# Changing an antibody Fv against a Gaiella pentapeptide repeat protein

The target is a pentapeptide repeat-containing protein from Gaiella sp., possibly a single domain of it: DCRLDLVGLRFAKLERVVFRDCRMSECDFYEASLKDVTFERCELRGARFSGATIERVDLSACDLAGASGVDALRGARMSWDDVLANAPVFASALGIEILD

The starting Fv, with its heavy and light chains each numbered sequentially: VH: QVQLQQSDAELVKPGASVKISCKASGYTATNAIFHWVKQKPEQGLEWIGYILASYGITKYNEKFKGKATLTADKSSSTAYMQLNSLTSEDSAVYFCKMFPQMYWGQGTTLTVSS VL: DIVMTQSQKFMSTSLGNRVSVTCKASQNVGEQVAWFQQKPGQSPKTLIYSAKYRQSGVPDRFTGSGSGTDFTLTINNVQSEDLAEYFCQQNNGGSSTFGGGTKLEIK

In silico complex, binder last:
Amino acid sequence: DCRLDLVGLRFAKLERVVFRDCRMSECDFYEASLKDVTFERCELRGARFSGATIERVDLSACDLAGASGVDALRGARMSWDDVLANAPVFASALGIEILD
Amino acid sequence: QVQLQQSDAELVKPGASVKISCKASGYTATNAIFHWVKQKPEQGLEWIGYILASYGITKYNEKFKGKATLTADKSSSTAYMQLNSLTSEDSAVYFCKMFPQMYWGQGTTLTVSS
Amino acid sequence: DIVMTQSQKFMSTSLGNRVSVTCKASQNVGEQVAWFQQKPGQSPKTLIYSAKYRQSGVPDRFTGSGSGTDFTLTINNVQSEDLAEYFCQQNNGGSSTFGGGTKLEIK
């Protein structure tokens, strides 16, 4: 239950961390290393993941709207509803236009 | 804290249609999914379908295709379920629940009686 | 359709005990299982999602475990307010089904 809006975690090495009910809007993970990290019910609007590396990362009940560099989340685990709710962010990262 | 407020109980005749609403308040998630669930007295829960409110994308349990129609109004954070061609088998309590804040509405009791 | 089976329809226990409610899926659903509590006359309340994550506000004496086909909701230190019916639900592939429920009685 932390407020980490606009926090810079560039190049950080995070291992065995659980972020639970955290507000992390525009949090910057540029080239961070995330190993055994779980985000539970976190607000990650506009968070930046460019160049991050991950190993065993779960994102559960998180809002990723407007996040960038999300290709770095390759290998992350999300539920079906998590993927559905955040699908526009992944489409945008791939340059896919969502039609009406 | 998010609250889901559903419309009032309905007593209707066979063959009619009804539209049940589910309004989210205190909600700040960018894209919400609303799921709809049926519960008959002394029976289990049955999933009807969902709608991704921001885009109107729906999925239905095959059992409810043609019976239920899901819509949403993003500007009012309200989801709707219309049930058509009502029969006594449609008498139940209907719940909405949302994602990612996984709260349930209070339920809307539908009684279909001649 | 994926059938979710809760083989125990009723369970009885005493205050302070540990109780395990089980749910078996007819095919592999990964970890896409949720657990709900429903008290008489009320709407369901989400306890556990994605097999093991606790919803905000749920006491930590409720834990979820399992993957694949076998899932368990464990209630430690059972309290009088835990008198309820407990349901599992799978959400694999976007289509959902619920278990038949387990009613917990506290003697």
């Amino acid at each position: 239950d932390c407020r980490l809006d606009l926090v810079g975690l560039r190049f950080a090495k995070l291992e065995r961390v659980v972020f639970r009910d955290c507000r992390m809007s525009e949090c910057d993970f540029y080239e961070a290393s995330l190993k055994d990290v779980t985000f539970e019910r976190c607000e990650l609007r506009g968070a930046r993941f460019s160049g991050a590396t991950i190993e065993r990362v779960d994102l559960s009940a998180c809002d990723l709207a407007g996040a960038s560099g999300v290709d770095a989340l390759r290998g992350a685990r999300m539920s079906w509803d998590d993927v559905l709710a955040n699908a526009p962010v992944f489409a945008s990262a791939l340059g896919i236009e969502i039609l009406d | 804290q998010v609250q889901l407020q559903q419309s009032d109980a309905e007593l209707v005749k066979p063959g009619a249609s009804v539209k049940i609403s589910c309004k989210a308040s205190g909600y700040t998630a960018t894209n919400a999914i609303f799921h709809w669930v049926k519960q008959k007295p002394e029976q289990g829960l049955e999933w009807i379908g969902y709608i991704l409110a921001s885009y109107g994308i729906t999925k239905y349990n095959e059992k409810f295709k043609g019976k239920a129609t899901l819509t949403a109004d993003k500007s009012s954070s309200t989801a709707y379920m219309q049930l058509n061609s009502l029969t006594s088998e449609d008498s139940a309590v209907y719940f909405c629940k949302m994602f990612p804040q996984m709260y349930w509405g209070q339920g809307t009791t539908l009684t279909v009686s001649s | 359709d994926i059938v979710m089976t809760q083989s125990q329809k009723f369970m009885s226990t005493s205050l302070g005990n540990r109780v395990s409610v089980t749910c078996k899926a007819s095919q592999n659903v990964g970890e896409q299982v949720a657990w709900f509590q429903q008290k008489p006359g009320q709407s369901p309340k989400t306890l556990i999602y994605s097999a093991k994550y606790r919803q905000s506000g749920v006491p930590d004496r409720f834990t979820g475990s399992g993957s694949g086909t076998d899932f368990t909701l464990t209630i430690n230190n059972v309290q009088s307010e835990d008198l309820a019916e407990y349901f599992c639900q799978q959400n694999n592939g976007g289509s959902s089904t619920f278990g038949g429920g387990t009613k917990l009685e506290i003697k």

All structures and binding outcomes here are computed predictions, not measurements.

## Step 1: Heavy positions 30, 50 and 99

The changes are heavy Thr30→Arg, Tyr50→Thr and Phe99→Tyr. Thr30 hydrogen-bonds to target Asp63 and rests against Ala65. Tyr50 lies on target Leu84, and Phe99 covers target Ala61, Asp81, Asp82 and Ala85.

In the prediction, the trio appears to compromise binding, so the starting design remains the incumbent. Arg30 loses the threonine's contacts and puts a positive charge near target Arg45, while the short Thr50 scarcely reaches Leu84. Tyr99 gains a hydrogen bond to target Asp82 but leaves Ala85, and heavy Lys59 now meets target Trp80. Repulsion and lost packing are plausible costs, though no single change can be blamed.

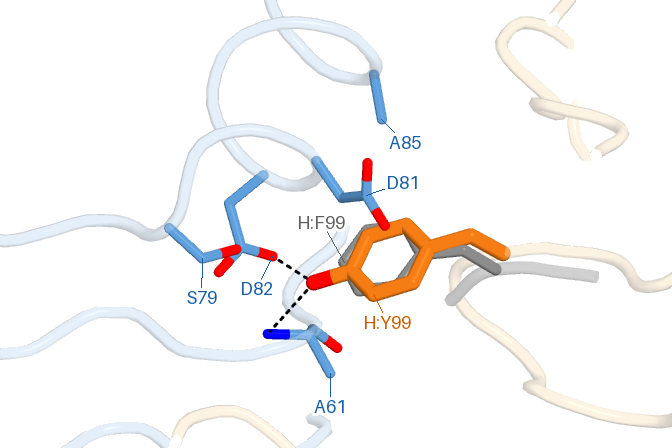
Heavy Phe99→Tyr near target Ala61, Asp81, Asp82 and Ala85, with the old side chain gray, the new one orange and target residues blue. Throughout, dashed lines are the polar contacts of just the one model drawn; a bond that most other predictions lack is treated as absent in the text.

## Step 2: Heavy position 33 and light position 94

Heavy Ile33→Ala is paired with light Gly94→Val. Ile33 sits against target Asp81, Leu84 and Ala85, while Gly94 only grazes target Trp80.

Provided both changes are present, the binder's hold is expected to loosen, and neither is kept. Ala33 just brushes Leu84, and Val94 finds no lasting partner. Heavy Asn31 gains a hydrogen bond to target Asn86, but heavy His35 loses its bond to Asp81 and heavy Phe99 leaves Ala61. Trimming isoleucine to a methyl group probably leaves the target's helical surface poorly covered, although the valine may also contribute.

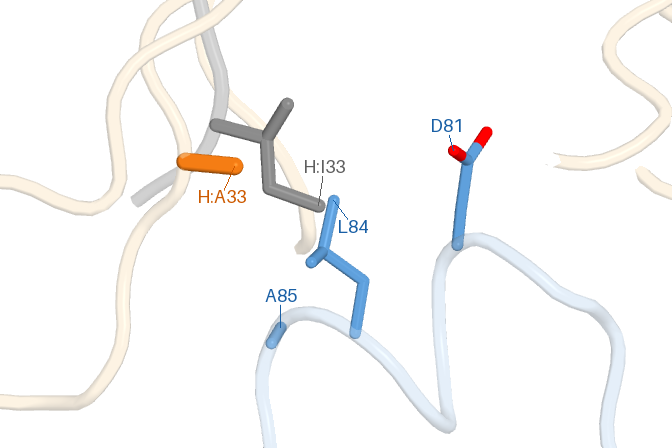
Heavy Ile33→Ala beside target Asp81, Leu84 and Ala85.

## Step 3: Heavy positions 30 and 55, light position 54

This step combines heavy Thr30→Leu, heavy Tyr55→Phe and light Arg54→Lys. Thr30 bonds to target Asp63 and touches Ala65, Tyr55 lies against target Pro88 and Ile98, and the backbone of Arg54 hydrogen-bonds to target Arg41.

Compared with the incumbent, the set is predicted to roughly preserve affinity, and it is not adopted. Leu30 trades hydrogen bonding for packing against target Arg45 and Ala65. Phe55 and Lys54 keep their predecessors' contacts, as one might expect when these depend on a ring and a backbone respectively.

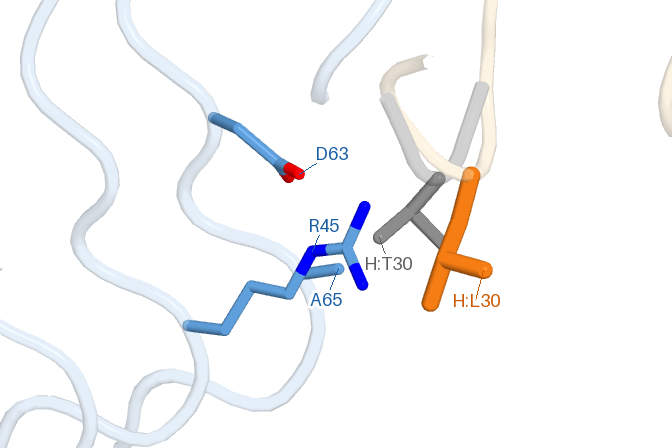
Heavy Thr30→Leu beside target Arg45, Asp63 and Ala65.

## Step 4: Light positions 32 and 54

The changes are light Gln32→Glu and Arg54→Gln. Gln32 hydrogen-bonds to the backbone of target Trp80, and Arg54 bonds through its own backbone to target Arg41.

With this pair, the modelled binder may well bind more avidly, and it becomes the incumbent. Glu32 keeps the Trp80 bond and adds packing against target Ser79, while Gln54 keeps the bond to Arg41. Glutamate has glutamine's reach, and its charged carboxylate may be a better acceptor for a backbone NH. Removing a positive charge near Arg41 could also help, and this step cannot separate the two.

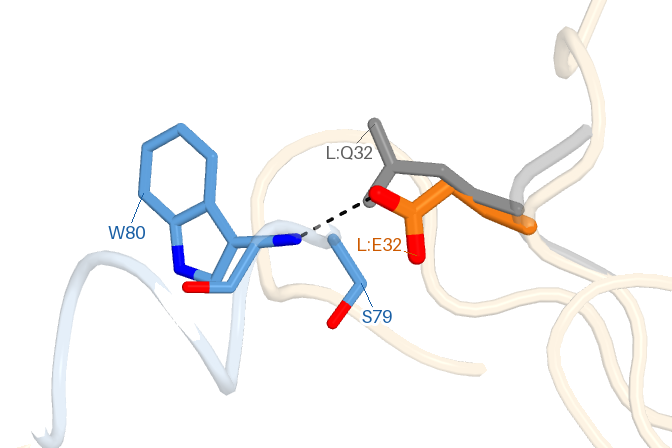
Light Gln32→Glu beside target Ser79 and Trp80.

## Step 5: Heavy position 100

Heavy Pro100→Asn alters a residue in the third heavy-chain loop that rests on target Ala61.

The calculation points to severely compromised binding, so proline stays. The backbone of Asn100 bonds to target Asp81, heavy His35 packs against that same aspartate, and heavy Met102 reaches target Arg41 and Ala61. Meanwhile, heavy Thr28 and Thr30 lose their hydrogen bonds to target Arg45 and Asp63. Such scattered effects suggest that proline's rigid ring helps set how the heavy chain sits on the target.

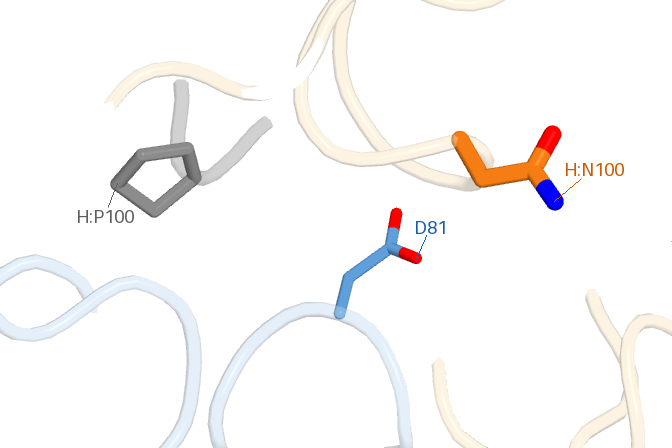
Heavy Pro100→Asn near target Asp81, with the old binder superimposed on the new pose.

## Step 6: Heavy positions 28, 35 and 50

Heavy Thr28→Ile, His35→Lys and Tyr50→Trp come together. The backbone of Thr28 bonds to target Arg45, His35 hydrogen-bonds to target Asp81, and Tyr50 lies on target Leu84.

Provided all three are present, the predicted hold tightens, and this design takes over as incumbent. Lys35 forms a salt bridge with Asp81, Trp50 spans target Trp80 as well as Leu84, and Ile28 has no stable contact in this model. Lysine is reliably positive where histidine is mostly neutral, making it a natural partner for aspartate. The larger ring might help too, but the gain belongs to the set.

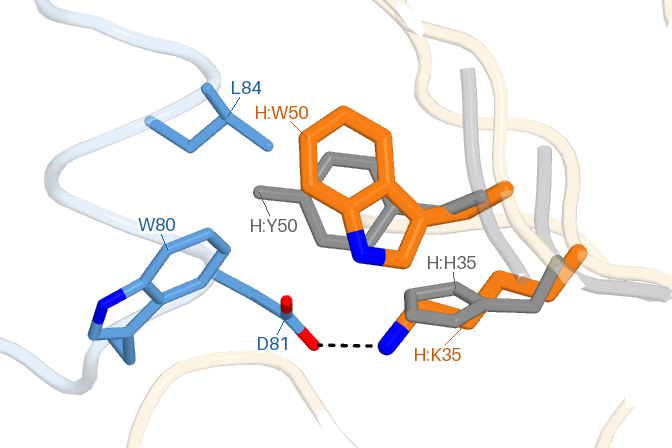
Heavy Tyr50→Trp and His35→Lys beside target Trp80, Asp81 and Leu84.

## Step 7: Heavy position 32

Heavy Ala32→Pro changes a residue of the first heavy-chain loop that has no persistent contact with the target.

Relative to the incumbent, it is predicted to enhance affinity, and it is carried forward. Pro32 also stays off the target, but its neighbors shift. Heavy Tyr27 switches its hydrogen bond from target Asp63 to Glu43, heavy Ala29 leaves Asp63, and heavy Asn31 stops packing against target Ala85. These contacts do not readily explain the gain. Proline may stiffen the loop in a useful shape.

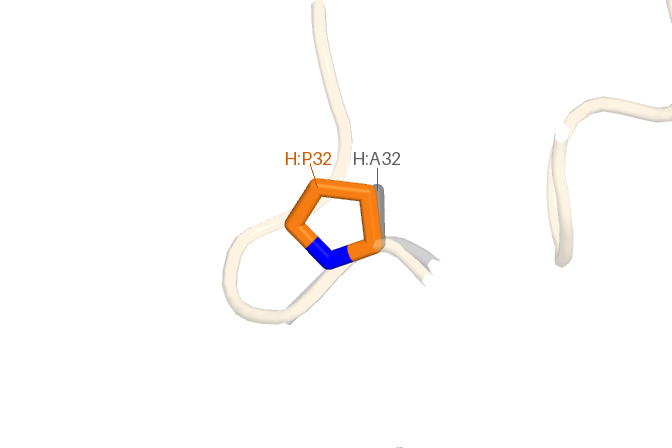
Heavy Ala32→Pro, with no target residue near enough to be drawn.

## Step 8: Light position 56

Light Ser56→Thr adds a methyl group to a residue that leans on target Arg41.

With threonine, the binder may well bind just as before, according to the model, so serine stays. Thr56 hydrogen-bonds to target Asp21 and Arg41 and packs against Asp21. The new bonds may merely replace bonds to water, which would leave little net benefit.

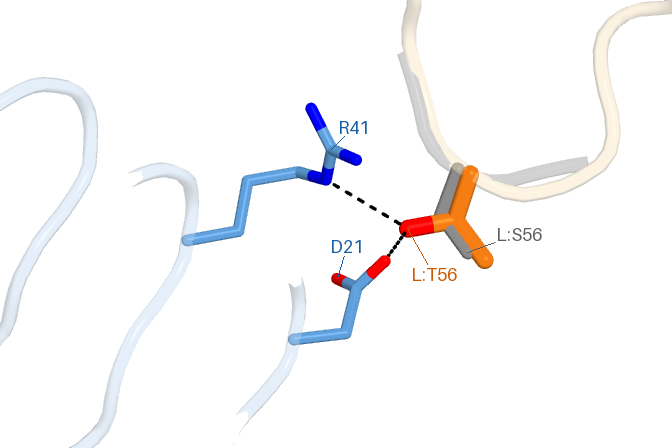
Light Ser56→Thr beside target Asp21 and Arg41.

## Step 9: Heavy position 35 and light position 32

The changes are heavy Lys35→His and light Glu32→Asp. Lys35 makes the salt bridge to target Asp81. In the incumbent, Glu32 lies against target Ser79 and Trp80 and bonds to the Trp80 backbone.

As computed, the pair appears to weaken binding, and it is dropped. His35 offers Asp81 only a hydrogen bond, and Asp32 hardly reaches Trp80, though heavy Asn31 regains its packing on target Ala85. Aspartate keeps the charge but is a carbon shorter, so reach seems to matter at light 32. That shortfall, the lost salt bridge or both could account for the result.

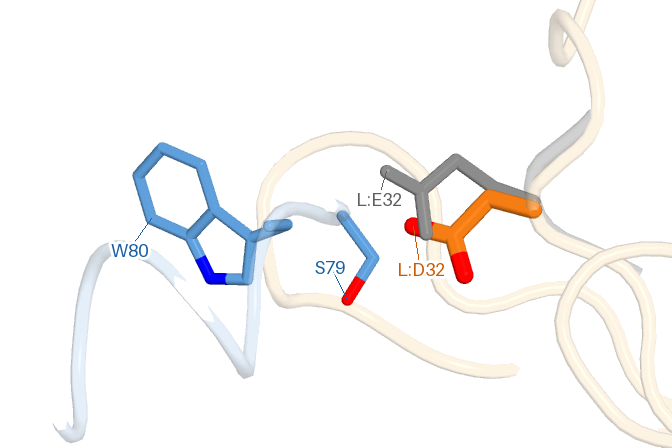
Light Glu32→Asp beside target Ser79 and Trp80.

## Step 10: Light positions 56 and 93

Light Ser56→Phe is paired with light Gly93→Glu. Ser56 touches target Arg41, and Gly93 only skims target Trp80.

Provided both are present, the binder's hold is expected to stay much the same, and the incumbent stands. Phe56 lies against target Asp21 and Arg41, Glu93 remains marginal at Trp80, and heavy Ile33 loses contact with target Ala85. Together with step 8, this suggests that light 56 tolerates different side chains without profiting from extra contact.

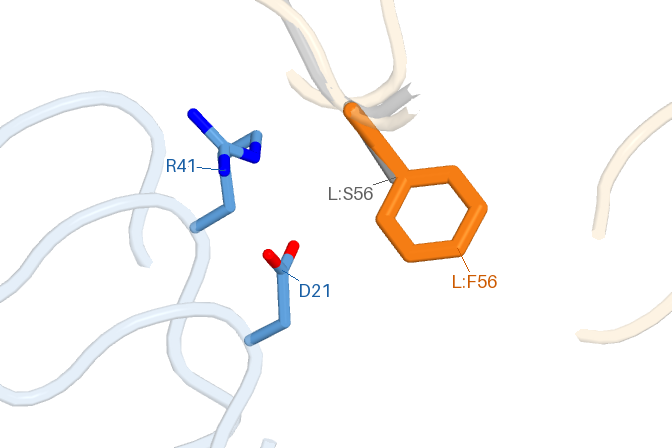
Light Ser56→Phe beside target Asp21 and Arg41.

## Step 11: Heavy position 50

Heavy Trp50→Tyr restores the starting residue where tryptophan covers target Trp80 and Leu84.

Set against the incumbent, the change is predicted to leave affinity about level, and tryptophan is retained. Tyr50 keeps Leu84 and gives up Trp80, so that extra contact seems to be worth little. By inference, the gain in step 6 owes more to heavy Lys35 or Ile28, with the salt bridge the clearer explanation.

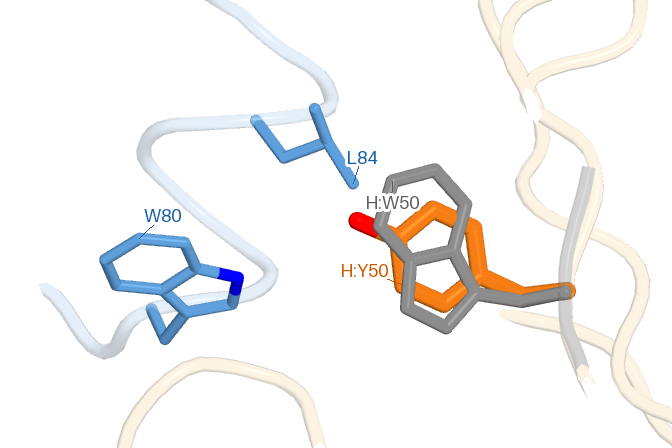
Heavy Trp50→Tyr beside target Trp80 and Leu84.

## Step 12: Heavy position 50 and light position 54

Heavy Trp50→Tyr now comes with light Gln54→Arg. Trp50 covers target Trp80 and Leu84, and the backbone of Gln54 bonds to target Arg41.

With both reversions, the modelled binder may well bind as avidly as before, and neither is adopted. Tyr50 again rests on Leu84 alone, and Arg54 keeps the backbone bond. Since arginine, lysine and glutamine all make that bond, the side chain at light 54 seems unimportant. Light Glu32 is therefore the likelier source of the gain in step 4.

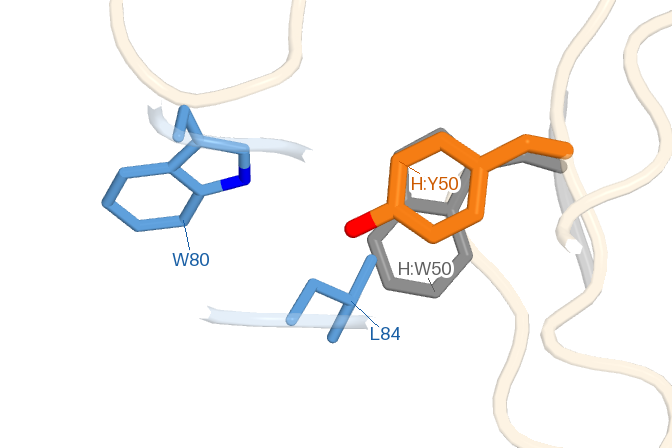
Heavy Trp50→Tyr in the double reversion, beside target Trp80 and Leu84.

## Step 13: Heavy position 52 and light position 31

The changes are heavy Leu52→Tyr and light Glu31→Trp. Leu52 touches target Leu84, and Glu31 forms a salt bridge with target Arg77.

In the prediction, the pair appears neutral, leaving the incumbent in place. Tyr52 packs against target Leu84 and Ala85 and bonds to their backbone, while heavy Asn31 loses its own bond to Ala85. Trp31 replaces the salt bridge with packing across target Asp58, Arg77, Met78 and Ser79. Gains and losses may simply cancel.

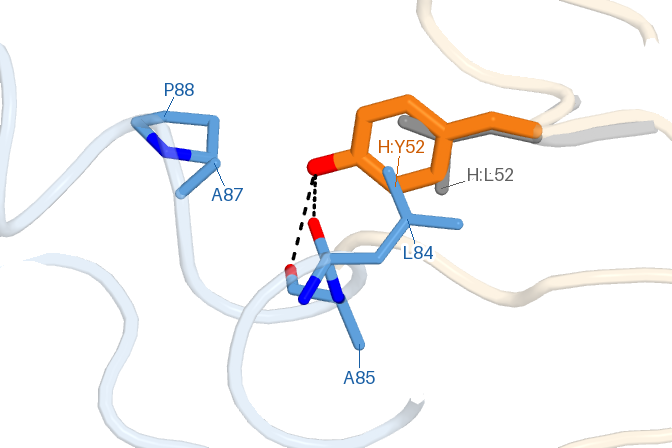
Heavy Leu52→Tyr near target Leu84, Ala85, Ala87 and Pro88.

## Step 14: Heavy position 100

Heavy Pro100→Phe puts an aromatic side chain where proline meets target Ala61.

Provided phenylalanine is present, the predicted hold loosens, so proline is kept. Phe100 touches target Ala61, Cys62, Asp63 and Ala85, yet the broader contact does not pay. With a polar and an aromatic replacement both faring worse, proline's compact shape and backbone constraint are probably what suit this site.

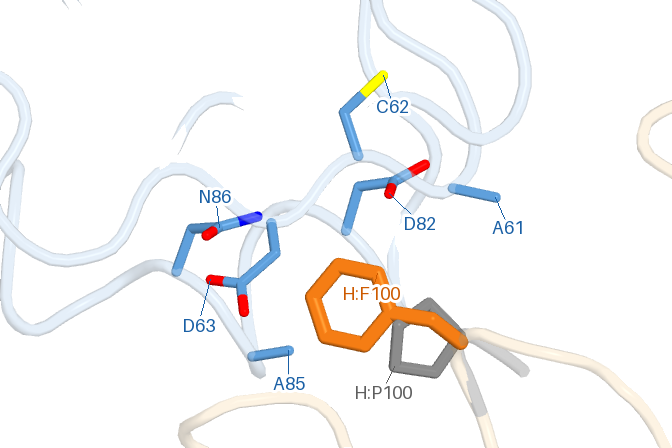
Heavy Pro100→Phe among target Ala61, Cys62, Asp63, Asp82, Ala85 and Asn86.

## Step 15: Heavy positions 31 and 33, light position 94

Heavy Asn31→Leu and Ile33→Leu join light Gly94→Trp. Asn31 bonds to the backbone of target Ala85, Ile33 sits against target Asp81, Leu84 and Ala85, and Gly94 grazes target Trp80.

Compared with the incumbent, the set is predicted to reduce affinity sharply, and it is discarded. Leu31 packs against target Ala65 and Pro88 but loses the hydrogen bond, and Leu33 misses Ala85. Trp94 settles on target Trp80, and the backbone of light Asn92 bonds to it too. Heavy Trp50 loses Trp80, however, and heavy Leu52 moves from target Leu84 to Pro88. The fit around the helix seems disturbed. As in step 2, heavy Ile33 and light Gly94 change together, so their roles remain entangled.

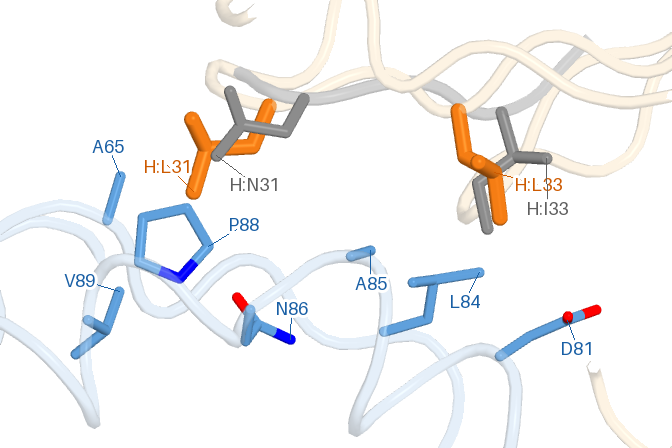
Heavy Ile33→Leu and Asn31→Leu near target Ala65, Asp81, Leu84, Ala85 and Pro88.

## The resulting design

The best design is the incumbent from step 7, which is predicted to bind far better than the start and has a confidently modelled interface. It carries heavy Thr28→Ile, Ala32→Pro, His35→Lys and Tyr50→Trp, plus light Gln32→Glu and Arg54→Gln.

Its sequence: VH: QVQLQQSDAELVKPGASVKISCKASGYIATNPIFKWVKQKPEQGLEWIGWILASYGITKYNEKFKGKATLTADKSSSTAYMQLNSLTSEDSAVYFCKMFPQMYWGQGTTLTVSS VL: DIVMTQSQKFMSTSLGNRVSVTCKASQNVGEEVAWFQQKPGQSPKTLIYSAKYQQSGVPDRFTGSGSGTDFTLTINNVQSEDLAEYFCQQNNGGSSTFGGGTKLEIK

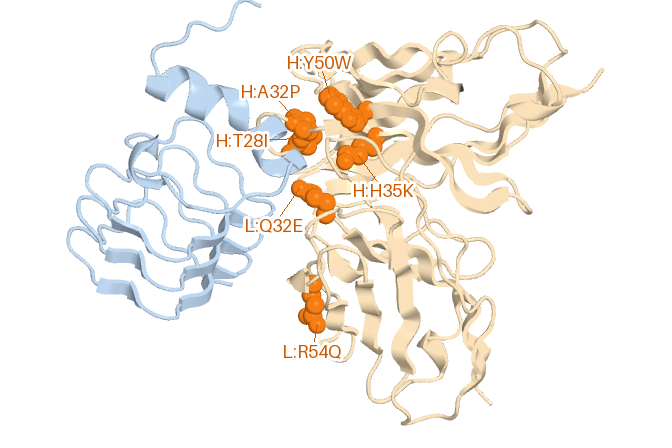
The whole final complex, with the target pale blue, the binder pale orange and side chains that differ from the start shown as orange spheres.

## What the predictions favor

The interface centers on the target's helical stretch from Trp80 to Pro88. The predictions favor a positive lysine at heavy 35 facing target Asp81, and a glutamate at light 32 long enough to reach the Trp80 backbone. Nonpolar cover comes from heavy Ile33 and Phe99, with either tryptophan or tyrosine at heavy 50 over target Leu84 and an aromatic ring at heavy 55 over Pro88 and Ile98. The best-isolated preferences are for proline at heavy 32 and 100, probably for loop shape.

Around this center, the best design keeps hydrogen bonds from heavy Tyr27, Thr30 and Asn31 to target Glu43, Asp63 and Ala85 respectively, and from light Tyr49, Tyr53 and Asn91 to target Arg41, Asp58 and Asp81. Several of these positions were never varied. Light 54 and 56 appear permissive, and neutral combinations also accommodate leucine at heavy 30, tyrosine at heavy 52 and tryptophan at light 31.

The predictions argue most directly against replacing heavy Pro100. With less certainty, because the changes came in groups, they disfavor a positive charge at heavy 30 near target Arg45, shorter side chains at heavy 33, heavy 50 or light 32, and leucines at heavy 31 and 33 combined with bulk at light 94. Extra contacts alone are a poor guide to predicted affinity here, where matching charge, reach and loop shape seems to count for more.